# Fitting a minibinder to a DUF218 domain

How do we get a small protein to hold on to a surface where charged side chains, aromatic rings and exposed loop backbone lie side by side? Every polar group we cover gives up water and needs a partner in return, while every oily patch needs a neighbour of the right shape. That is the problem posed by our target, a DUF218 domain-containing protein from jawed vertebrates.

Here is the target: MCNEKIRDEGNSPPLTDRSDDTDGNDVSGMDNDCKQWAQVLWNYLRLGQPLVKSDVIIGLGCHDIRVAERAATLYLENWAPWILFTGYLGNHTVGVWHQSEADVFAETATKLGVPADKIILEKKATNTGENIRFAYQTLKDNNIPAKRIILVQQPFMERRVYATYLRQWPEDKENVQAVVTSPMMEMDEYPNSHVGNMDNLIGYMLAVLERIRDYPKKGFQVEQEIFPEVYDAQRKLLQAGYQPK

And here is our starting minibinder, 92 residues long: SPVPTDEEVEEVVKRLLAEQGLDPSRVTDENERFFARVALKMLRAMGVTGEDVDELARWVEANPVDDDDPFDLPFGTDPEANRAKMRQLLGQ

Here is the predicted structure of the unmutated complex.
Amino acid sequence: MCNEKIRDEGNSPPLTDRSDDTDGNDVSGMDNDCKQWAQVLWNYLRLGQPLVKSDVIIGLGCHDIRVAERAATLYLENWAPWILFTGYLGNHTVGVWHQSEADVFAETATKLGVPADKIILEKKATNTGENIRFAYQTLKDNNIPAKRIILVQQPFMERRVYATYLRQWPEDKENVQAVVTSPMMEMDEYPNSHVGNMDNLIGYMLAVLERIRDYPKKGFQVEQEIFPEVYDAQRKLLQAGYQPK
Amino acid sequence: SPVPTDEEVEEVVKRLLAEQGLDPSRVTDENERFFARVALKMLRAMGVTGEDVDELARWVEANPVDDDDPFDLPFGTDPEANRAKMRQLLGQ
């Protein structure tokens, strides 16, 4: 069942001996073992840090506008007086979007009631490291305080974003404090028509886990322990035919 | 040869795109870093060489990112298909 994700089964033939609802092979038909392994990755990749009132909310661009909705909600709930959206295009928006990620996120936030003059845009970044470094510079250029920061990204990006912040934010970390958050959801609530299905999510998580493993040696992130059960889940998902995306 | 500045690489990218019959008017200081990386990938897939390509490559090498292949844009062996993909990214 996990292997079926690779083939987009546009024309499954009906079987006569199962003429009733063999159509019941929907997402719920995914192998329970694969779902459990995916859940292990999801639980590891989220940090679940508690919010703290802060100087600025930084929404990191991606293909999921729910990140912008989360940032807007945090602003409207008075968690910070400023939002910065950062990002031009990245892995999952290139070739699909025709505006910068920051612009799309700002449009989303203004439709939810965030005043446009409380939104600062950084529109050049094309990866997570640039999101962090260019957000810092943009805040400095606009004279926005940034002693306490809320970082917002997709749920499975929390651990990577925090590790990237610790390595690449251009201040001594004794002078700044950050928490990372994401849209509040369970793993099975992530798929939708904009971000893809569960198989896409598994691919995204596999790619993020590879970056957590490999990017510290490249100087892009601080090291983070990857527990044996996370490695085991990764290996089993790869053996089942899932691939990093 | 020195690494070009962001402003210099913007002009290099515009020249290289124009040499390929593409309209560079959508390349700006806001998206020049994106187009520098994507244009180099396209030009290498097409076998284009020259001093401007080398200059662009020096900028890309001096500006590493935390995603070794941030854009899964498979430029293939067909130059017209590659140009069509680039036109879409340029909004043309």

All the structures and effects on binding we discuss are computed predictions, with nothing measured. We start with the binder's second helix and a later loop facing the target, and we make each change on the best design so far.

## 1. F71R

What F71R does to predicted binding is leave it about as it is. The binder's Phe71, in the loop, rests against the target's Gly90, Val94 and Thr126, with a backbone hydrogen bond to Asn91. Arginine exchanges these for a salt bridge to target Glu210, and binder Arg37 loses its hydrogen bond to Thr126. Gain and loss may roughly cancel, and Phe71 stays.

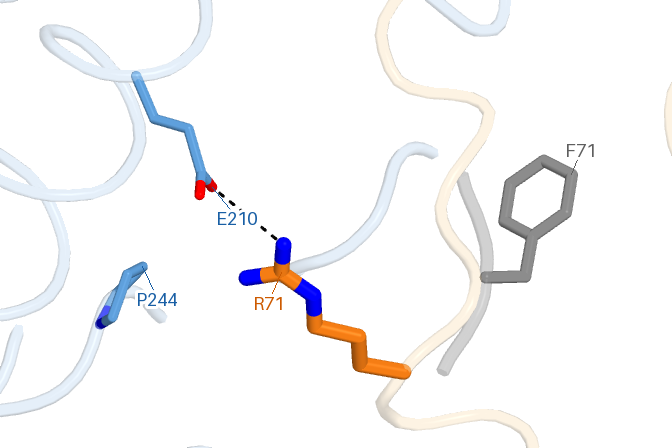
F71R near target Glu210 and Pro244, with the old binder laid onto the new pose, the old side chain gray, the new one orange and target residues blue. Each close-up shows one of several predicted models, with close polar atoms joined by dashes; some don't hold up in repeat predictions, and the text doesn't count them.

## 2. F34W

A note on F34W: it weakens predicted affinity for the target. Phe34, on the binder's second helix, nestles among the target's Tyr88, Val94 and Thr126. Tryptophan is also aromatic, but its double ring may be too bulky here. That is an inference, since this variant cannot be placed reliably.

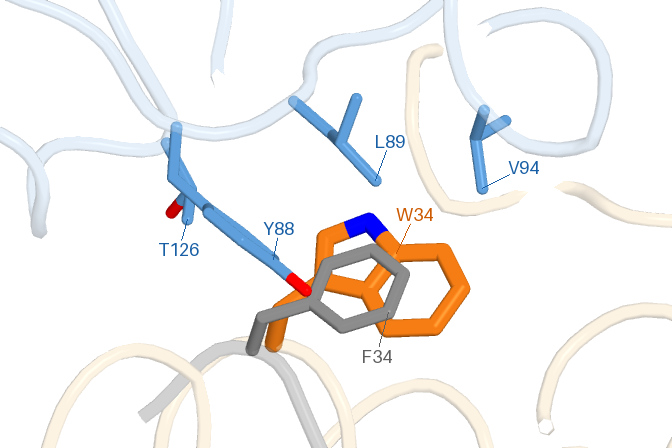
F34W beside target Tyr88, Leu89, Val94 and Thr126.

## 3. P70N

If we introduce P70N, we expect looser binding. The binder's Pro70 makes a backbone-to-backbone hydrogen bond with target Asn91. Asparagine could in principle do the same, but no dependable pose emerges. Proline's ring restricts the backbone, so it may be holding this loop in shape.

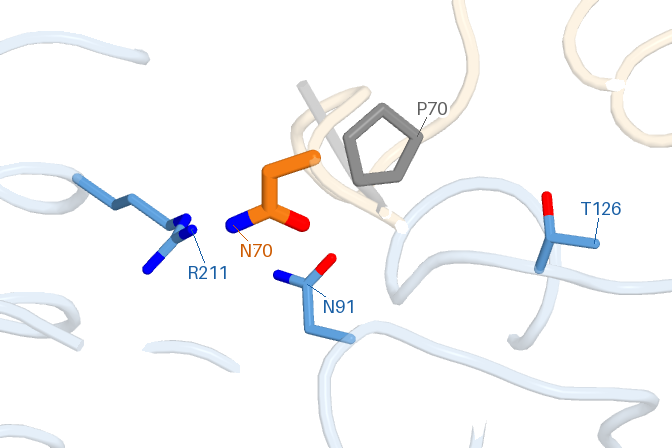
P70N laid onto the earlier pose, near target Asn91, Thr126 and Arg211.

## 4. E10Q

E10Q appears inconsequential for modelled binding. Glu10 sits on the binder's first helix, without a lasting contact to the target, so removing its charge plausibly matters little. The variant's pose is uncertain, and the change is not carried forward.

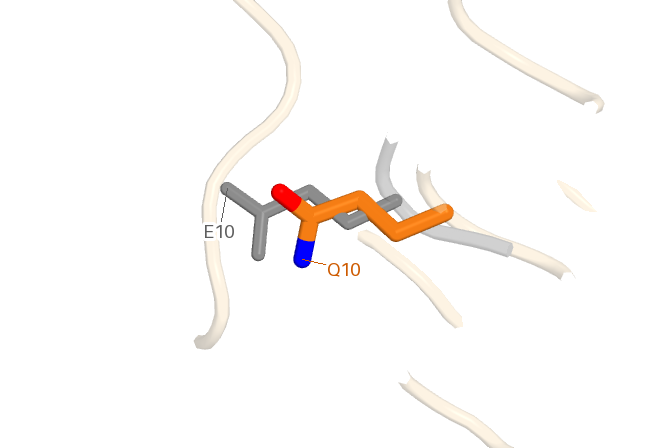
E10Q, with no target residue close enough to be drawn.

## 5. F34N

With F34N, the complex is predicted to form less readily. A small polar amide replaces the ring that lies against target Tyr88, Val94 and Thr126, and the binder's placement is unclear. Since tryptophan also loses, this position seems to need both the size and the oily character of phenylalanine.

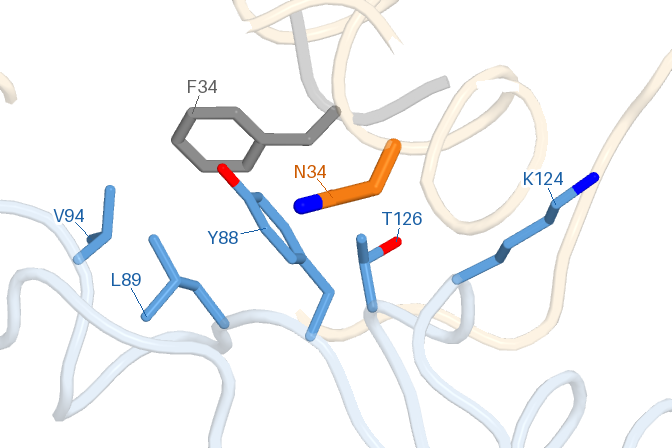
F34N laid onto the earlier pose, near target Tyr88, Val94 and Thr126.

## 6. D67M

What D67M does is weaken computed binding. In the binder's loop, Asp67 forms a salt bridge with target Arg211 and a backbone hydrogen bond to Tyr215. Methionine has no charge to offer the arginine, which may explain the loss, although we have no trustworthy pose to check.

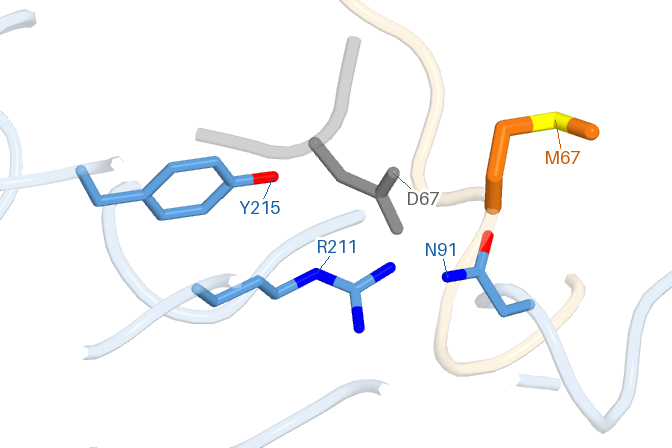
D67M laid onto the earlier pose, near target Asn91, Arg211 and Tyr215.

## 7. D66L

Now note D66L: it greatly improves predicted affinity and gives us a new best design so far. The binder's Asp66 looks well occupied, with a salt bridge to target Arg160 and hydrogen bonds to the backbone of Thr128 and Gly129. Leucine instead lies against target Arg133 and Phe220, while its backbone hydrogen-bonds to Gln168.

Its neighbours change partners too. Binder Asp67 takes over Gly129 and Arg160, and binder Asp68 leaves target Lys218 for Arg160 and Arg211. Some contacts go, including the hydrogen bond from binder Arg37 to target Thr126. The likely advantage is that the loop gains a hydrophobic contact while other aspartates still satisfy the polar site.

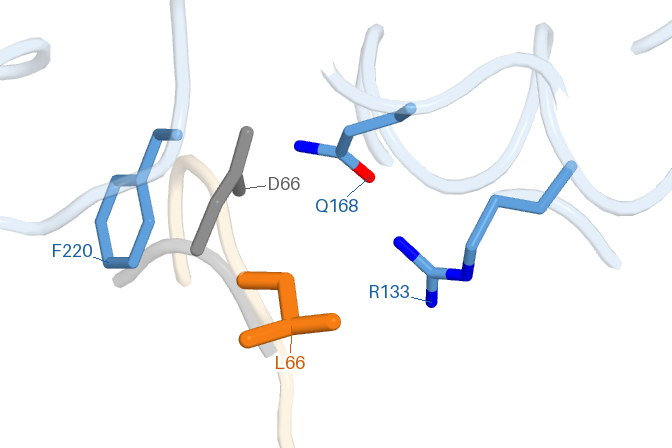
D66L near target Arg133, Gln168 and Phe220, with the old binder laid onto the new pose.

## 8. D68L

If we add D68L, we expect much looser binding. With Leu66 in place, binder Asp68 makes salt bridges to target Arg160 and Arg211 and hydrogen bonds to Asn91 and Tyr215. A leucine side chain can make none of these, and no convincing pose is found. The same substitution thus has opposite effects two residues apart.

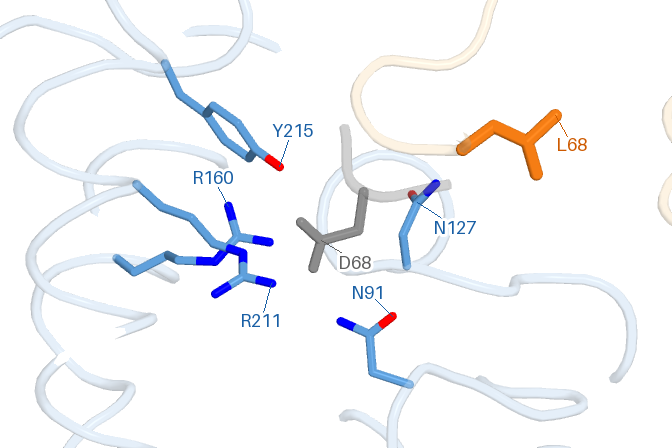
D68L laid onto the earlier pose, among target Asn91, Arg160, Arg211 and Tyr215.

## 9. P70A

P70A appears highly detrimental to predicted binding. The binder's Pro70 now sits against target Gly90 and Asn91. Alanine offers less surface and frees the backbone. Either could matter, and with the variant's position unresolved, we cannot separate them.

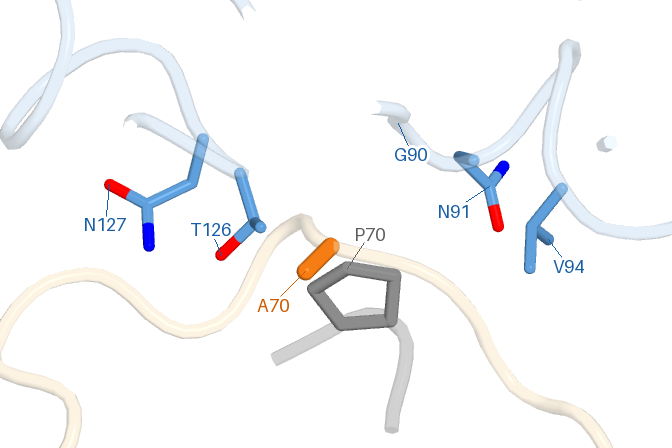
P70A beside target Gly90, Asn91 and Thr126.

## 10. D67Q

After D67Q, the modelled complex forms far less readily. Binder Asp67 tucks against target Asn127 and Thr128, hydrogen-bonds to the backbone of Gly129 and pairs with Arg160. Glutamine can hydrogen-bond, but it is longer and neutral, so it probably suits this spot poorly. Its own contacts remain uncertain.

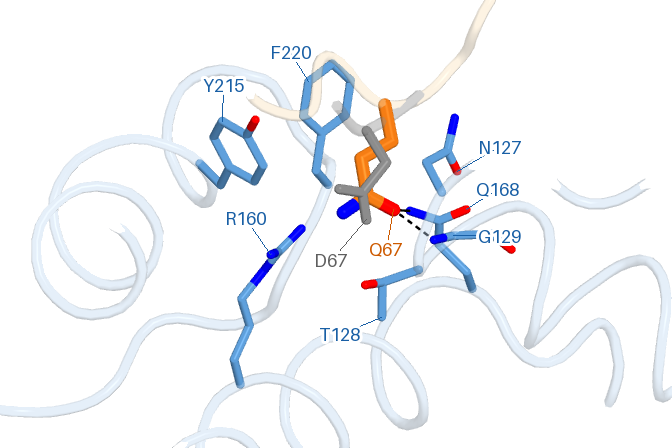
D67Q among target Asn127, Thr128, Gly129 and Arg160.

## 11. D67T

What D67T does to predicted binding is weaken it sharply. Threonine is short and polar, yet it too leaves the binder without a well-defined pose. Like glutamine, it cannot form the salt bridge to target Arg160, which points to charge as a shared cause, though its branching may also interfere.

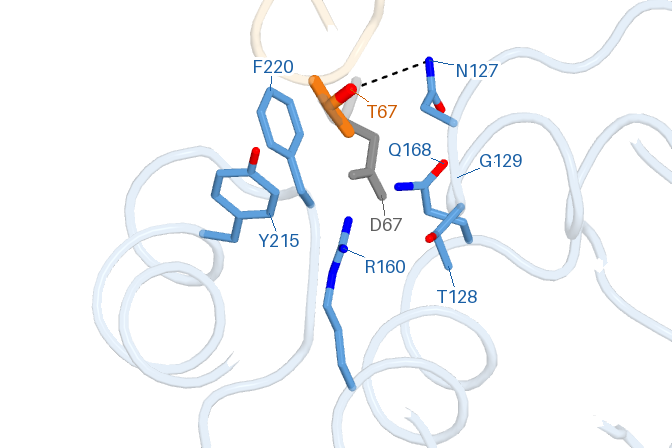
D67T among target Asn127, Thr128, Gly129 and Arg160.

## 12. P70E

The thing to note about P70E is that it greatly lowers computed affinity. The compact ring against target Gly90 and Asn91 gives way to a flexible, charged chain, and we cannot say where the binder settles. The site's arginines apparently do not make an acid welcome everywhere along this loop.

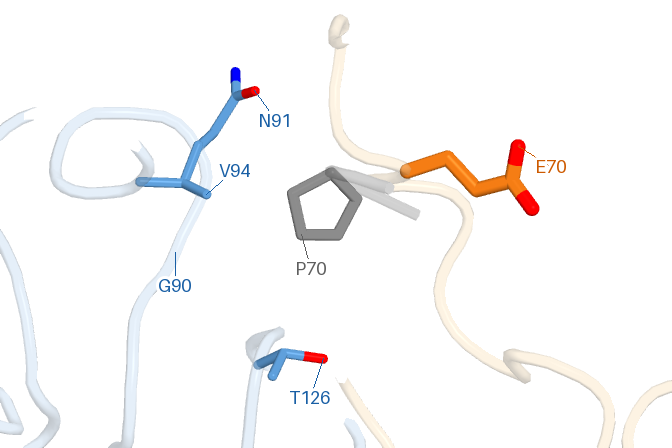
P70E beside target Gly90, Asn91, Val94 and Thr126.

## 13. D67E

If we introduce D67E, the prediction is looser binding. Glutamate keeps the salt bridge to target Arg160 and the hydrogen bond to Gly129, and it reaches Gln168. But binder Leu66 loses its contacts with target Gln168 and Arg133. The penalty is smaller than with glutamine or threonine, suggesting that the charge helps while the extra methylene disturbs the neighbouring fit.

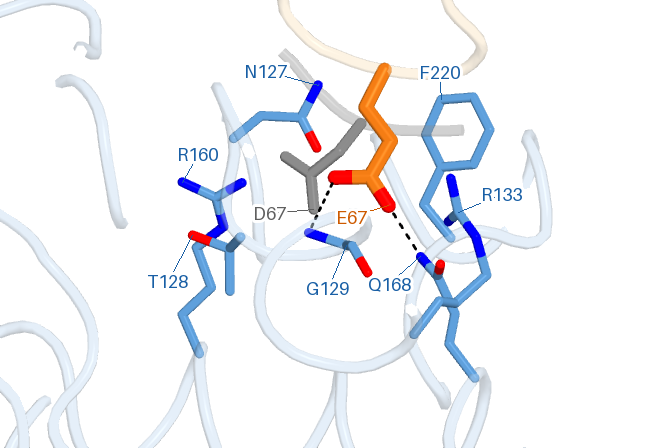
D67E among target Gly129, Arg133, Arg160, Gln168 and Phe220.

## 14. P70D

P70D appears very damaging to modelled binding. A shorter acid does no better than glutamate at replacing the ring against target Gly90 and Asn91, and it yields no reliable pose. Asparagine, alanine and both acids all lose here, so proline's particular shape and stiffness are probably what count.

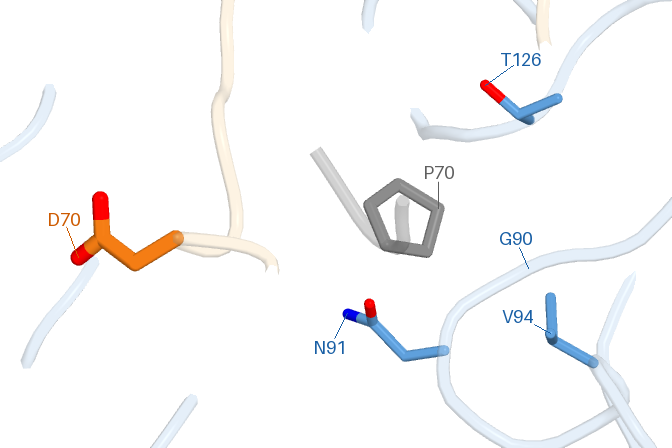
P70D laid onto the earlier pose, near target Gly90, Asn91, Val94 and Thr126.

## 15. V65D

With V65D, the complex is expected to form much less readily. Val65, in the binder's loop, only grazes target Asn127, Glu130 and Arg133, so its contacts do not explain so large a loss. Another acid might repel Glu130 or the binder's nearby aspartates, but the pose is too uncertain to tell.

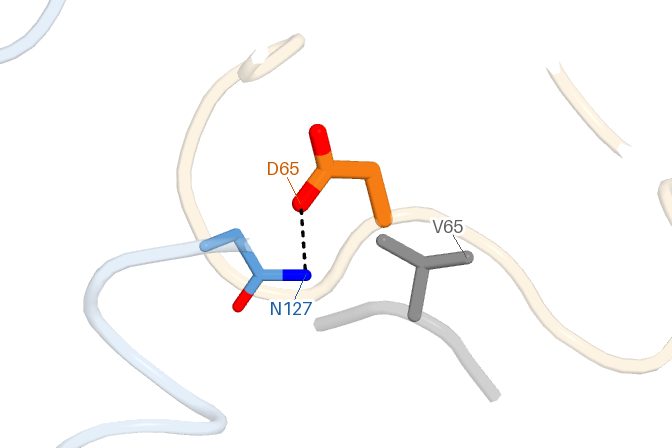
V65D beside target Asn127.

## 16. D68Y

What D68Y does to computed binding is weaken it. Tyrosine still lies against target Asn91 and Arg211 and keeps the backbone hydrogen bond to Asn127, but the salt bridges to Arg160 and Arg211 disappear. The surviving contacts may be why it costs less than leucine, while neither replaces the charge.

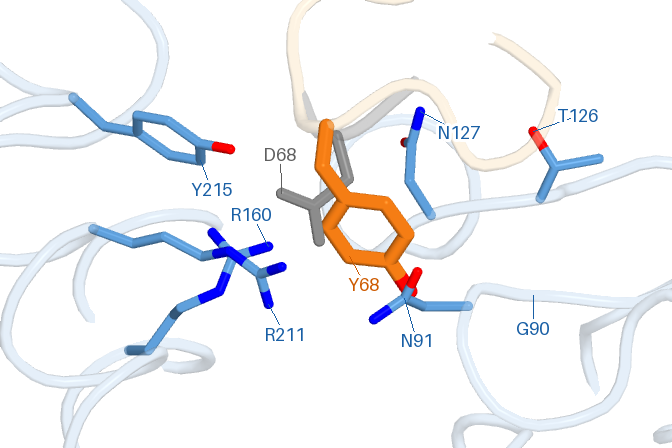
D68Y among target Asn91, Asn127, Arg160, Arg211 and Tyr215.

## 17. D29E

A note on D29E: it greatly raises predicted affinity, so it joins D66L in the best design so far. Asp29, in the loop before the binder's second helix, hardly reaches target Lys124. Glutamate, longer by one methylene, lies against that lysine and forms a salt bridge, and binder Phe34 regains contact with target Tyr88. The added reach may help this end of the helix settle.

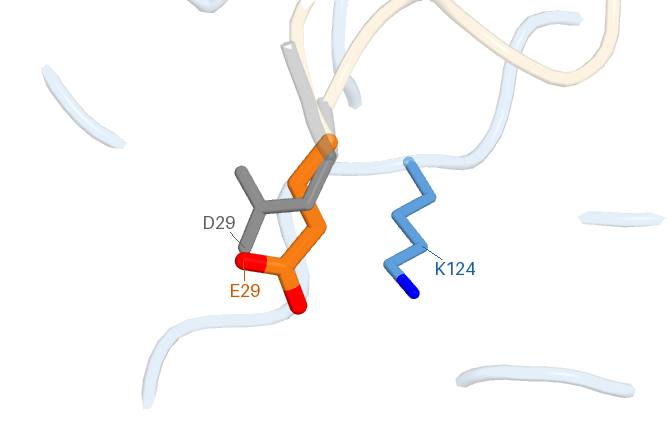
D29E beside target Lys124.

## 18. F35V

If we introduce F35V, we expect tighter binding, and this change is kept. Neither residue at this position on the binder's second helix touches the target consistently, so the effect is presumably indirect. Neighbouring Phe34 gains contact with target Thr126, while binder Glu29 loses its salt bridge to Lys124 and binder Asn31 leaves Tyr88. A smaller side chain may let the helix reseat, but the contacts alone do not explain the gain.

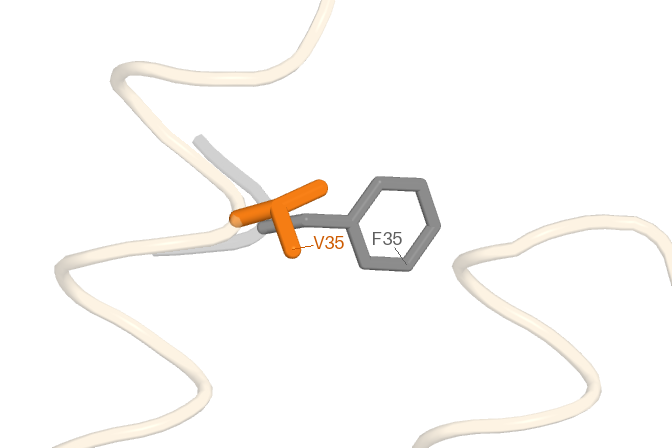
F35V, with no target residue near enough to be shown.

## What this target wants

The best design overall carries D29E, F35V and D66L, and it is predicted to bind far better than the start, with a confidently modelled interface.

Here is its sequence: SPVPTDEEVEEVVKRLLAEQGLDPSRVTEENERFVARVALKMLRAMGVTGEDVDELARWVEANPVLDDDPFDLPFGTDPEANRAKMRQLLGQ

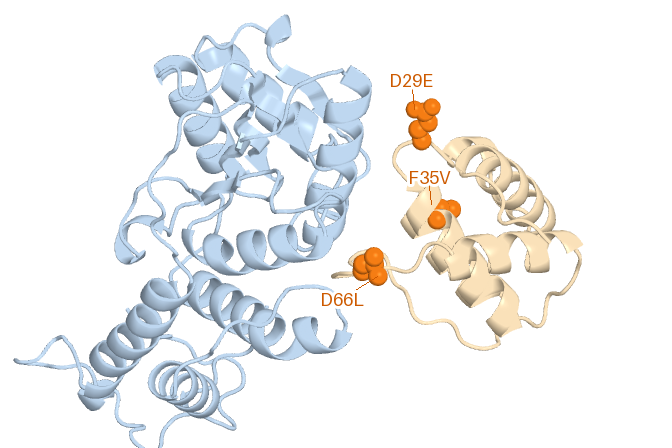
The whole final complex, with the target pale blue, the binder pale orange and the side chains changed by D29E, F35V and D66L as orange spheres.

The predictions favor a binder loop with a hydrophobic residue followed by two short acids. Leu66 covers target Arg133 and Phe220, Asp67 meets target Gly129 and Arg160, and Asp68 bridges target Arg160 and Arg211. Further along, they favor proline at binder position 70, against target Gly90, Asn91 and Thr126.

The target's patch around Tyr88 and Thr126 takes the binder's Phe34 and Phe71. Position 34 prefers phenylalanine to either alternative tried, whereas 71 tolerates arginine, at least in the starting design. Binder Glu30 and Arg33, both untested, extend the interface to target Lys123 and Phe134. Glutamate at binder position 29 and valine at 35 are favored as well, perhaps for how they seat the helix, since the final salt bridge to target Lys124 comes from binder Glu32.

The predictions advise against removing the charge at binder positions 67 or 68, lengthening 67, replacing Pro70 or putting aspartate at 65. What they favor is charge placed precisely where the target can answer it, with well-fitted hydrophobic side chains alongside.